The target is a DUF5130 domain-containing protein from Actinomycetota.

Target sequence: MPAGDPSAIASGAVPITDSQRRDLMTIVDKARTLSGFAFAIYVGPLPAGRASALEQHATLRDPAATVLVAVSPAERLLEIVTGANVAVDLDDQSCRLAALSMTTSFAAGDLVGGLREGCAMLAEHARYPRVLHLDEPA

Starting nanobody, numbered sequentially along the chain: EVQLVESGGGLVQPGGSLTLSCAASGSISGIDVMAWYRQAPGKKRELVAGIFSDDILIYMDSVKGRFTISRDNAKNSVYLQMNSLRAEDTAVYYCAAVRLVRHQAAYWGQGTLVTVSS

In silico complex, binder last:
């Protein structure tokens, strides 16, 4: 039974409430169901930026098939790490779109809402990668 | 600090065209994306289009094929060409300069109003 892994939600020095943790667990569960790939969320310090996010990603149960969304509110950082098997179906453009789309929610102080929308967008693009690459204007 | 000044908004009929301009000044070091957002009355501000520092373009589905984002690095300016305008494109359009990854920051212009009306 793949869904519901408590280790999919990790937090560092910045605490998240039990209610937020439950919401984030639902978010990753829905993203996994839609896309077939695992999702994980980290909220906490990223002192080395992307290198810290890569370290977090490497600790996951199946890194090759997992998308990590790593957020550091204190450092105002967002990193999206796609495992090698995910990257075949979820390209850099899709990750950039999701990251930019989350910015307004984070700026408004809505961490969970931003993560909900960002993970849903990533999961949808991983499920249906074909259209965005063929018909977009230059 | 980055300062952004939009121009080009106005009243236009459905099916018409309009070009928005955004002039950036100040320090643009570390800015990963220049983007256009819009906010219609009673709605949340939404992304429209973006151009990344490596020239990757992104568009929301609602504007693909009708809107084109571009930039002129010599003038430190970003443009949004809007064609085939519809009533639902009526909004205040905001230029944004976004440091997306490290020390996230968003710098906003004051906005320019676009009204699409018969």
């Amino acid at each position: 039974m793949p869904a519901g892994d408590p280790s999919a939600i990790a937090s560092g020095a910045v605490p998240i409430t039990d209610s937020q943790r439950r919401d984030l667990m639902t978010i990753v569960d829905k993203a996994r169901t839609l896309s077939g790939f695992a999702f994980a969320i980290y909220v906490g310090p990223l002192p080395a930026g992307r290198a810290s996010a890569l370290e977090q990603h490497a600790t996951l149960r199946d890194p090759a098939a997992t998308v990590l969304v790593a957020v550091s509110p204190a450092e105002r950082l967002l990193e999206i790490v796609t495992g090698a098997n995910v990257a075949v179906d979820l390209d850099d453009q899709s990750c950039r779109l999701a990251a930019l789309s989350m910015t307004t929610s984070f700026a408004a102080g809505d961490l969970v809402g931003g993560l909900r929308e960002g993970c849903a967008m990533l999961a949808e693009h991983a499920r249906y990668p074909r259209v965005l690459h063929l018909d977009e204007p230059a | 600090e980055v300062q952004l000044v939009e121009s080009g908004g106005g009243l236009v009929q459905p099916g018409g065209s309009l070009t928005l301009s955004c002039a950036a000044s100040g320090s643009i070091s570390g800015i990963d994306v220049m983007a256009w957002y819009r906010q219609a009355p009673g709605k949340k501000r939404e992304l429209v289009a973006g151009i990344f520092s490596d020239d990757i373009l992104i568009y929301m589905d609602s504007v693909k094929g009708r809107f084109t984002i571009s930039r002129d690095n010599a003038k430190n300016s970003v443009y949004l060409q809007m064609n085939s305008l519809r009533a639902e494109d009526t909004a205040v359009y905001y230029c944004a300069a976004v440091r997306l990854v490290r020390h996230q920051a968003a710098y906003w212009g004051q906005g320019t109003l676009v009204t699409v009306s018969s």

All structures and binding effects here are computed rather than measured.

We begin with F52->R + R102->S. Binder F52, in CDR2, rests against target R96, and binder R102, in CDR3, against target L77. Compared with the starting baseline, the pair computes as strongly negative for binding, with no reliable bound structure. One plausible reason is repulsion between the new arginine and target R96.

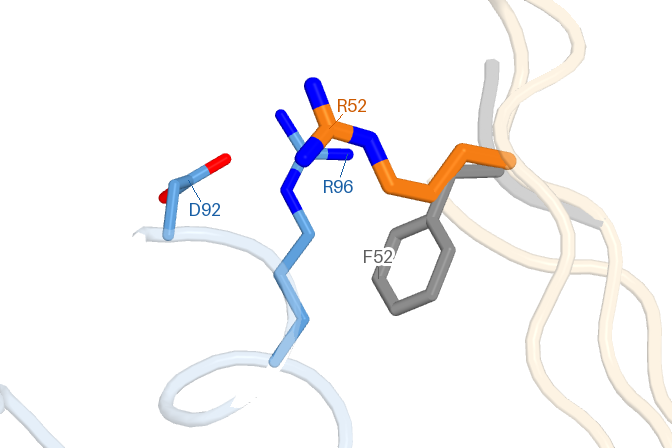
F52->R overlaid on the baseline pose near target D92 and R96, with the old side chain gray, the new one orange and target residues blue. Throughout, dashed lines are the polar contacts of just the one model drawn; a bond that most other predictions lack is treated as absent in the text.

D54->N + I56->F changes an aspartate that forms a salt bridge with target R96 and an isoleucine touching target Q93. Our calculations indicate that this disfavors complex formation, and the binder's placement becomes uncertain. Lost charge or added bulk could be responsible.

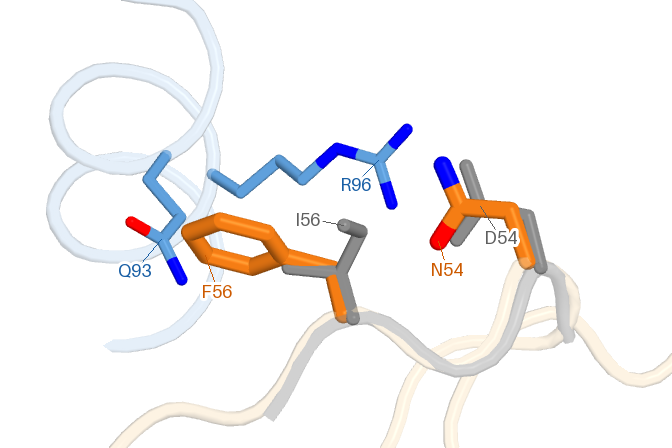
D54->N + I56->F overlaid on the baseline pose beside target Q93 and R96.

In L100->I + R102->S, the original leucine contacts target A99 and L100, and the arginine target L77. Adding these mutations should make binding about the same. The isoleucine keeps both contacts, the serine grazes target R76, and binder M60 reaches target L97. Serine's tolerance here suggests that F52->R was the earlier problem.

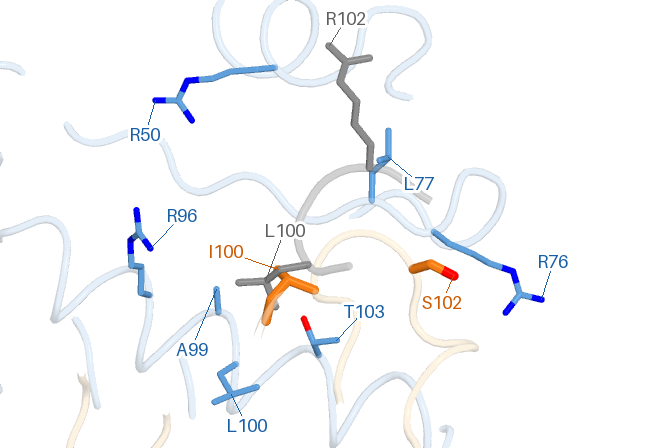
L100->I + R102->S with target R76, L77, A99 and L100.

Y59->H + R102->H replaces a tyrosine with no stable target contact and, again, the arginine on target L77. The computed effect on binding is flat. Binder H59 stays uninvolved, H102 only brushes target L77, and binder W108 meets target T104. Packing from position 102 appears dispensable.

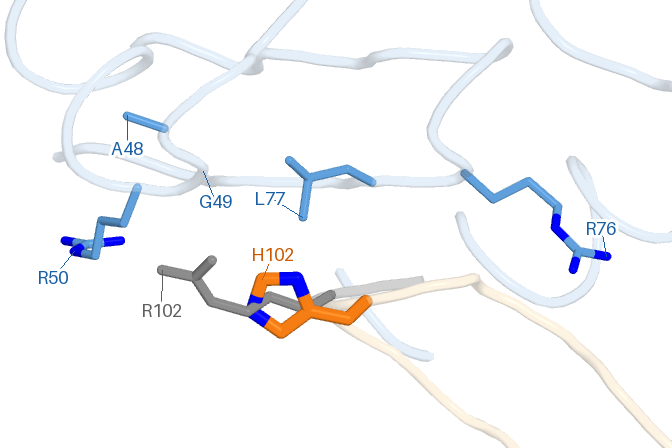
R102->H near target R50, R76 and L77.

F52->R + R102->N revisits the side chains lying against target R96 and L77. The calculations strongly disfavor this complex and settle on no dependable arrangement. Both variants with arginine at binder position 52 fare similarly, consistent with charge repulsion, although neither tests it alone.

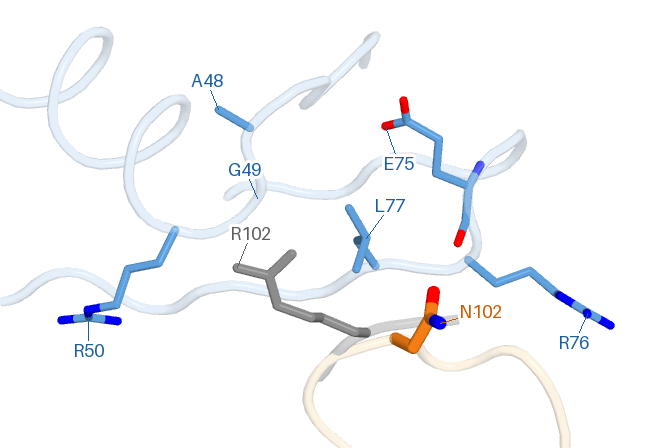
R102->N overlaid on the baseline pose near target E75, R76 and L77.

Consider I56->S + Q104->P. Binder I56 touches target Q93, while binder Q104 lies against target R76 and L77 and hydrogen-bonds to the backbone of the former. These mutations should weaken binding. No trustworthy pose emerges, but proline lacks a backbone NH and may disrupt pairing with the target strand, while serine offers less packing surface.

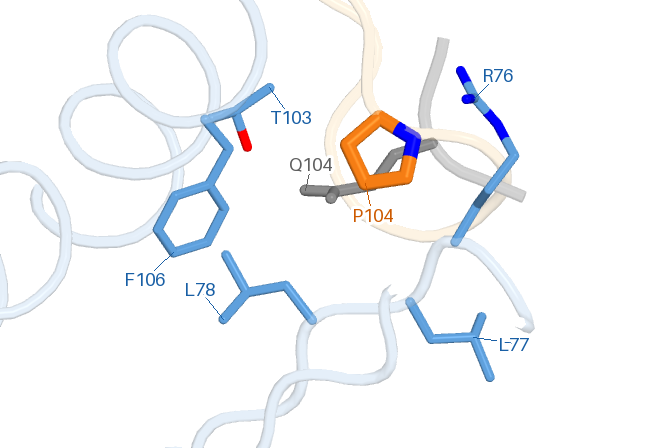
Q104->P with target R76, L77, L78 and T103.

V33->F + V101->N alters a CDR1 valine on target L100 and a CDR3 valine whose backbone bonds to target L78. Predicted binding is level with the baseline. Both interactions persist, and binder L100 adds contact with target T103. A backbone hydrogen bond can evidently survive a change of side chain.

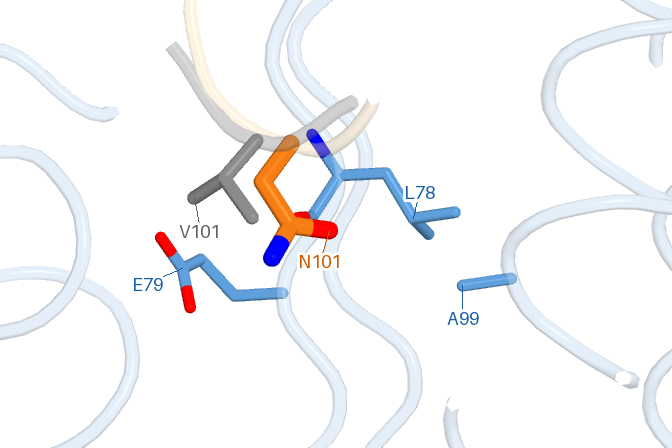
V101->N beside target L78, E79 and A99.

F52->T + L100->I replaces the ring against target R96 and the leucine against target A99 and L100. Our calculations indicate less favorable complex formation, without a well-defined pose. Since the isoleucine was tolerated earlier, losing the aromatic surface is the likelier cause.

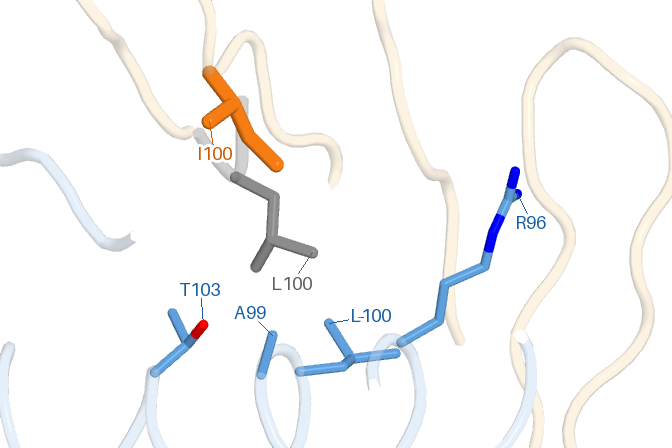
Binder L100->I overlaid on the baseline pose near target A99, L100 and T103.

In V101->Y + A106->V, the original valine pairs with the backbone of target L78, and the alanine has no consistent partner. Binding should be tighter, and this becomes the baseline. Binder V106 now meets target T104 and A107, while Y101 only skims target R76, L77 and L78. Binder I58 takes over target Q93 from I56, and binder L100 gains target T103. Fuller coverage of the target helix may explain the gain, though the two mutations are not separated.

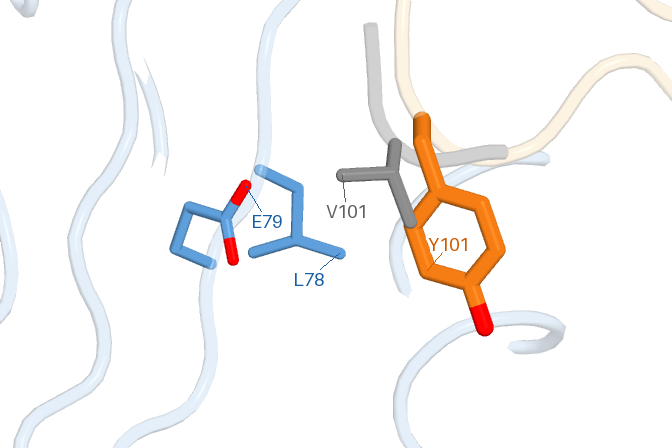
V101->Y beside target L78 and E79.

F52->W + I56->V changes two residues that both contact target R96 in this baseline. The pair computes as positive for binding and is carried forward. Both retain that contact, the tryptophan also reaches target L100, and binder M60 touches target L97. The larger ring plausibly covers more of the helix, with the smaller valine perhaps making room.

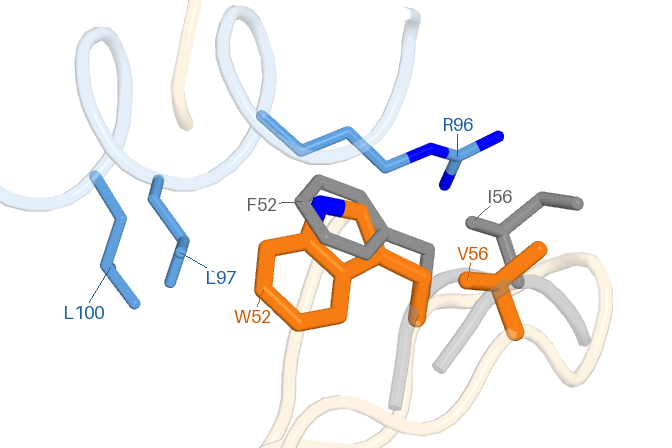
F52->W + I56->V with target R96, L97 and L100.

I58->Y + V106->M exchanges an isoleucine contacting target Q93, R96 and L97 and a valine now contacting target T103, T104 and A107. The calculations are neutral toward complex formation, so the baseline stands. The tyrosine keeps only target L97, which binder M60 loses, and the new methionine keeps only target T104. A new hydrogen bond from the binder's L57 backbone to target Q93 may compensate.

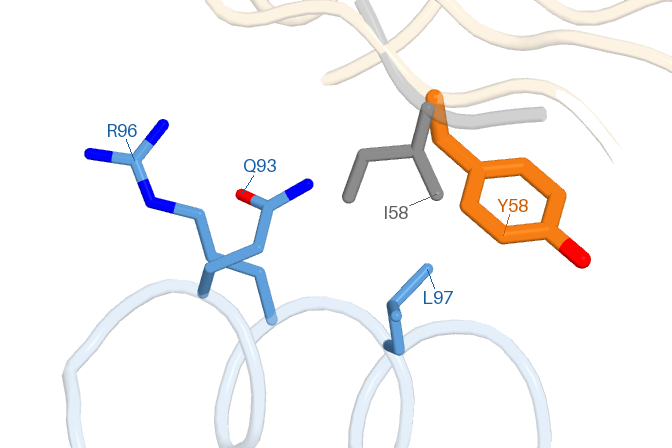
I58->Y with target Q93, R96 and L97.

D54->G + L100->F replaces the salt-bridge partner of target R96 and a leucine that touches target L100 and T103, bonding to the latter through its backbone. Binding should be much weaker. Glycine makes no lasting contact, phenylalanine lies against target L78, A99 and T103, and binder M60, V98 and R102 lose contacts. Both variants lacking binder D54 suffer, suggesting that its charge matters, though the bulky ring may also disturb CDR3.

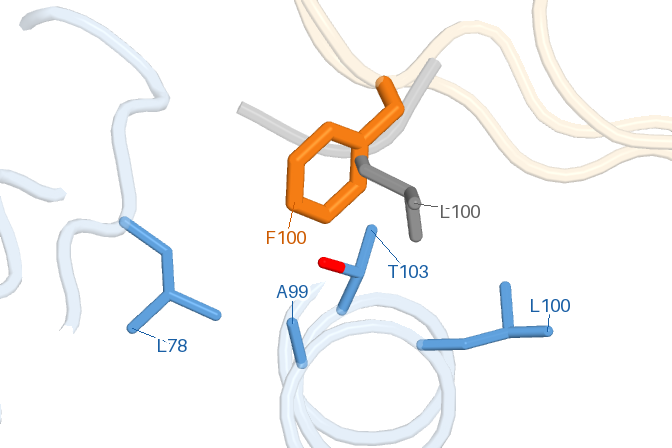
Binder L100->F among target L78, A99, L100 and T103.

Now take V98->I + Y101->P. Binder V98 sits against target L100 and T103, while binder Y101, in the current baseline, touches target A99 and bonds to the backbone of target L78. The computed effect on binding is negative. Proline keeps the backbone bond but loses target A99, and isoleucine loses target T103. Binder W52 and V106 also shed contacts, so poorer helix packing may outweigh gains elsewhere.

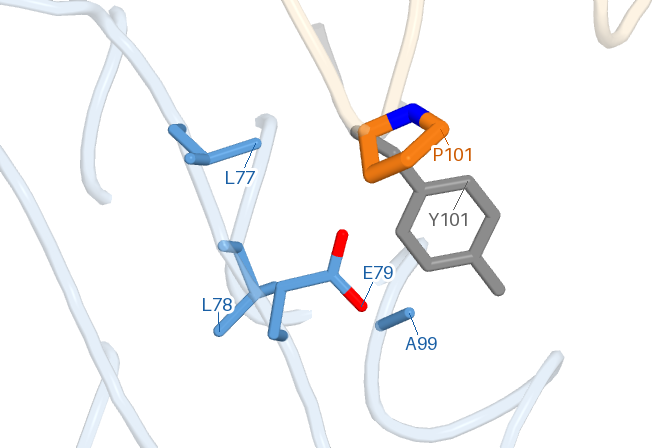
Y101->P with target L77, L78, E79 and A99.

I58->H + H103->N changes the isoleucine spanning target Q93, R96 and L97 and a histidine paired by backbone with target R76. Our calculations favor this complex, which becomes the baseline. Asparagine preserves the pairing, binder H58 touches only target L97, and binder W52 replaces M60 against that same leucine. These contacts do not clearly explain the improvement.

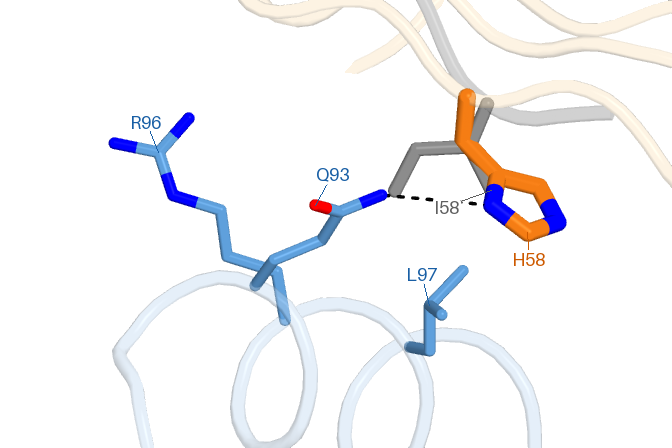
I58->H beside target Q93, R96 and L97.

In R99->L + Q104->H, the arginine only grazes target T103. The glutamine pairs with the backbone of target R76, lies against target R76, L77 and T103, and hydrogen-bonds to that threonine. The mutations should weaken binding greatly. Leucine remains peripheral, while histidine keeps the packing and pairing but trades the threonine bond for bonds to the target's R76 and L77 backbone. So large a drop is hard to explain from contacts, and may reflect altered CDR3 shape.

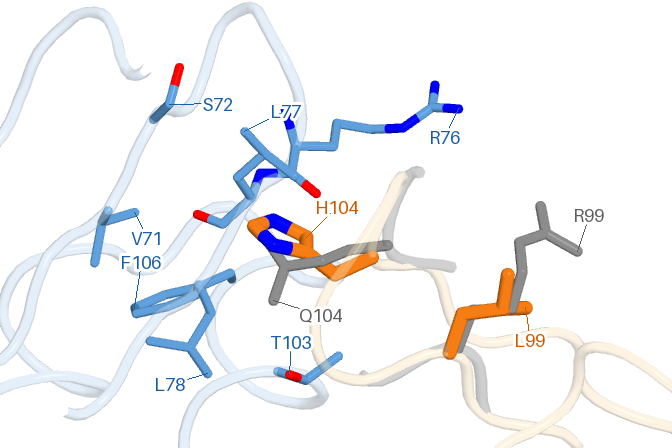
R99->L + Q104->H with target R76, L77, T103 and F106.

W52->F + Q104->I changes the tryptophan covering target R96, L97 and L100, along with that same glutamine. Computed binding is flat, and the baseline stays. Phenylalanine trades target L100 for Q93, which binder V56 also reaches. Isoleucine keeps the backbone pairing and adds contact with target L78, perhaps offsetting the lost hydrogen bond to target T103. That bond therefore seems inessential.

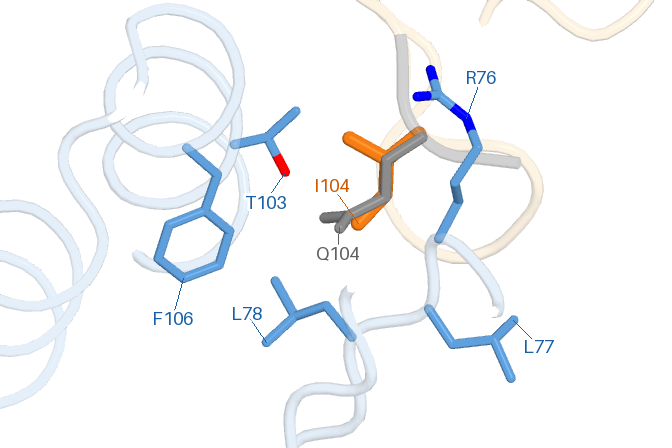
Q104->I with target R76, L77, L78 and T103.

The best design overall carries F52->W + I56->V + I58->H + V101->Y + H103->N + A106->V. It has a confidently modelled interface and is predicted to bind far better than the start.

Final sequence: EVQLVESGGGLVQPGGSLTLSCAASGSISGIDVMAWYRQAPGKKRELVAGIWSDDVLHYMDSVKGRFTISRDNAKNSVYLQMNSLRAEDTAVYYCAAVRLYRNQAVYWGQGTLVTVSS

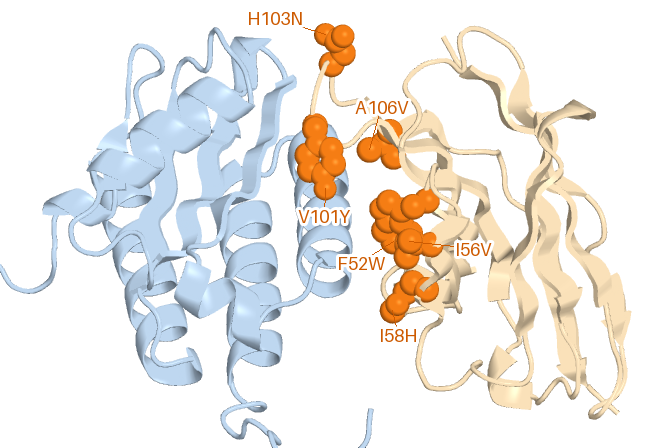
The final complex, with the target pale blue, the binder pale orange and side chains that differ from the start as orange spheres.

The predictions favor a binder that engages both a helix and a strand of this target. Around target R96, L97 and L100, they favor an aromatic residue at binder position 52 and an aspartate at 54 for the salt bridge, accompanied in the best design by V56, H58 and framework L47. Aliphatic side chains at binder positions 98, 100 and 106 extend coverage along the helix to target A107.

Along the strand, binder positions 101, 103 and 104 make backbone hydrogen bonds with target L78 and R76. Their side chains have some latitude: the best design uses tyrosine, asparagine and glutamine, isoleucine appears acceptable at 104, and neighboring 102 seems permissive.

The predictions argue against binder variants with arginine or threonine at 52, loss of D54, phenylalanine at 100, proline at 101 or 104, or R99->L + Q104->H. Because every mutation was tried in a pair, each single-position preference remains an inference.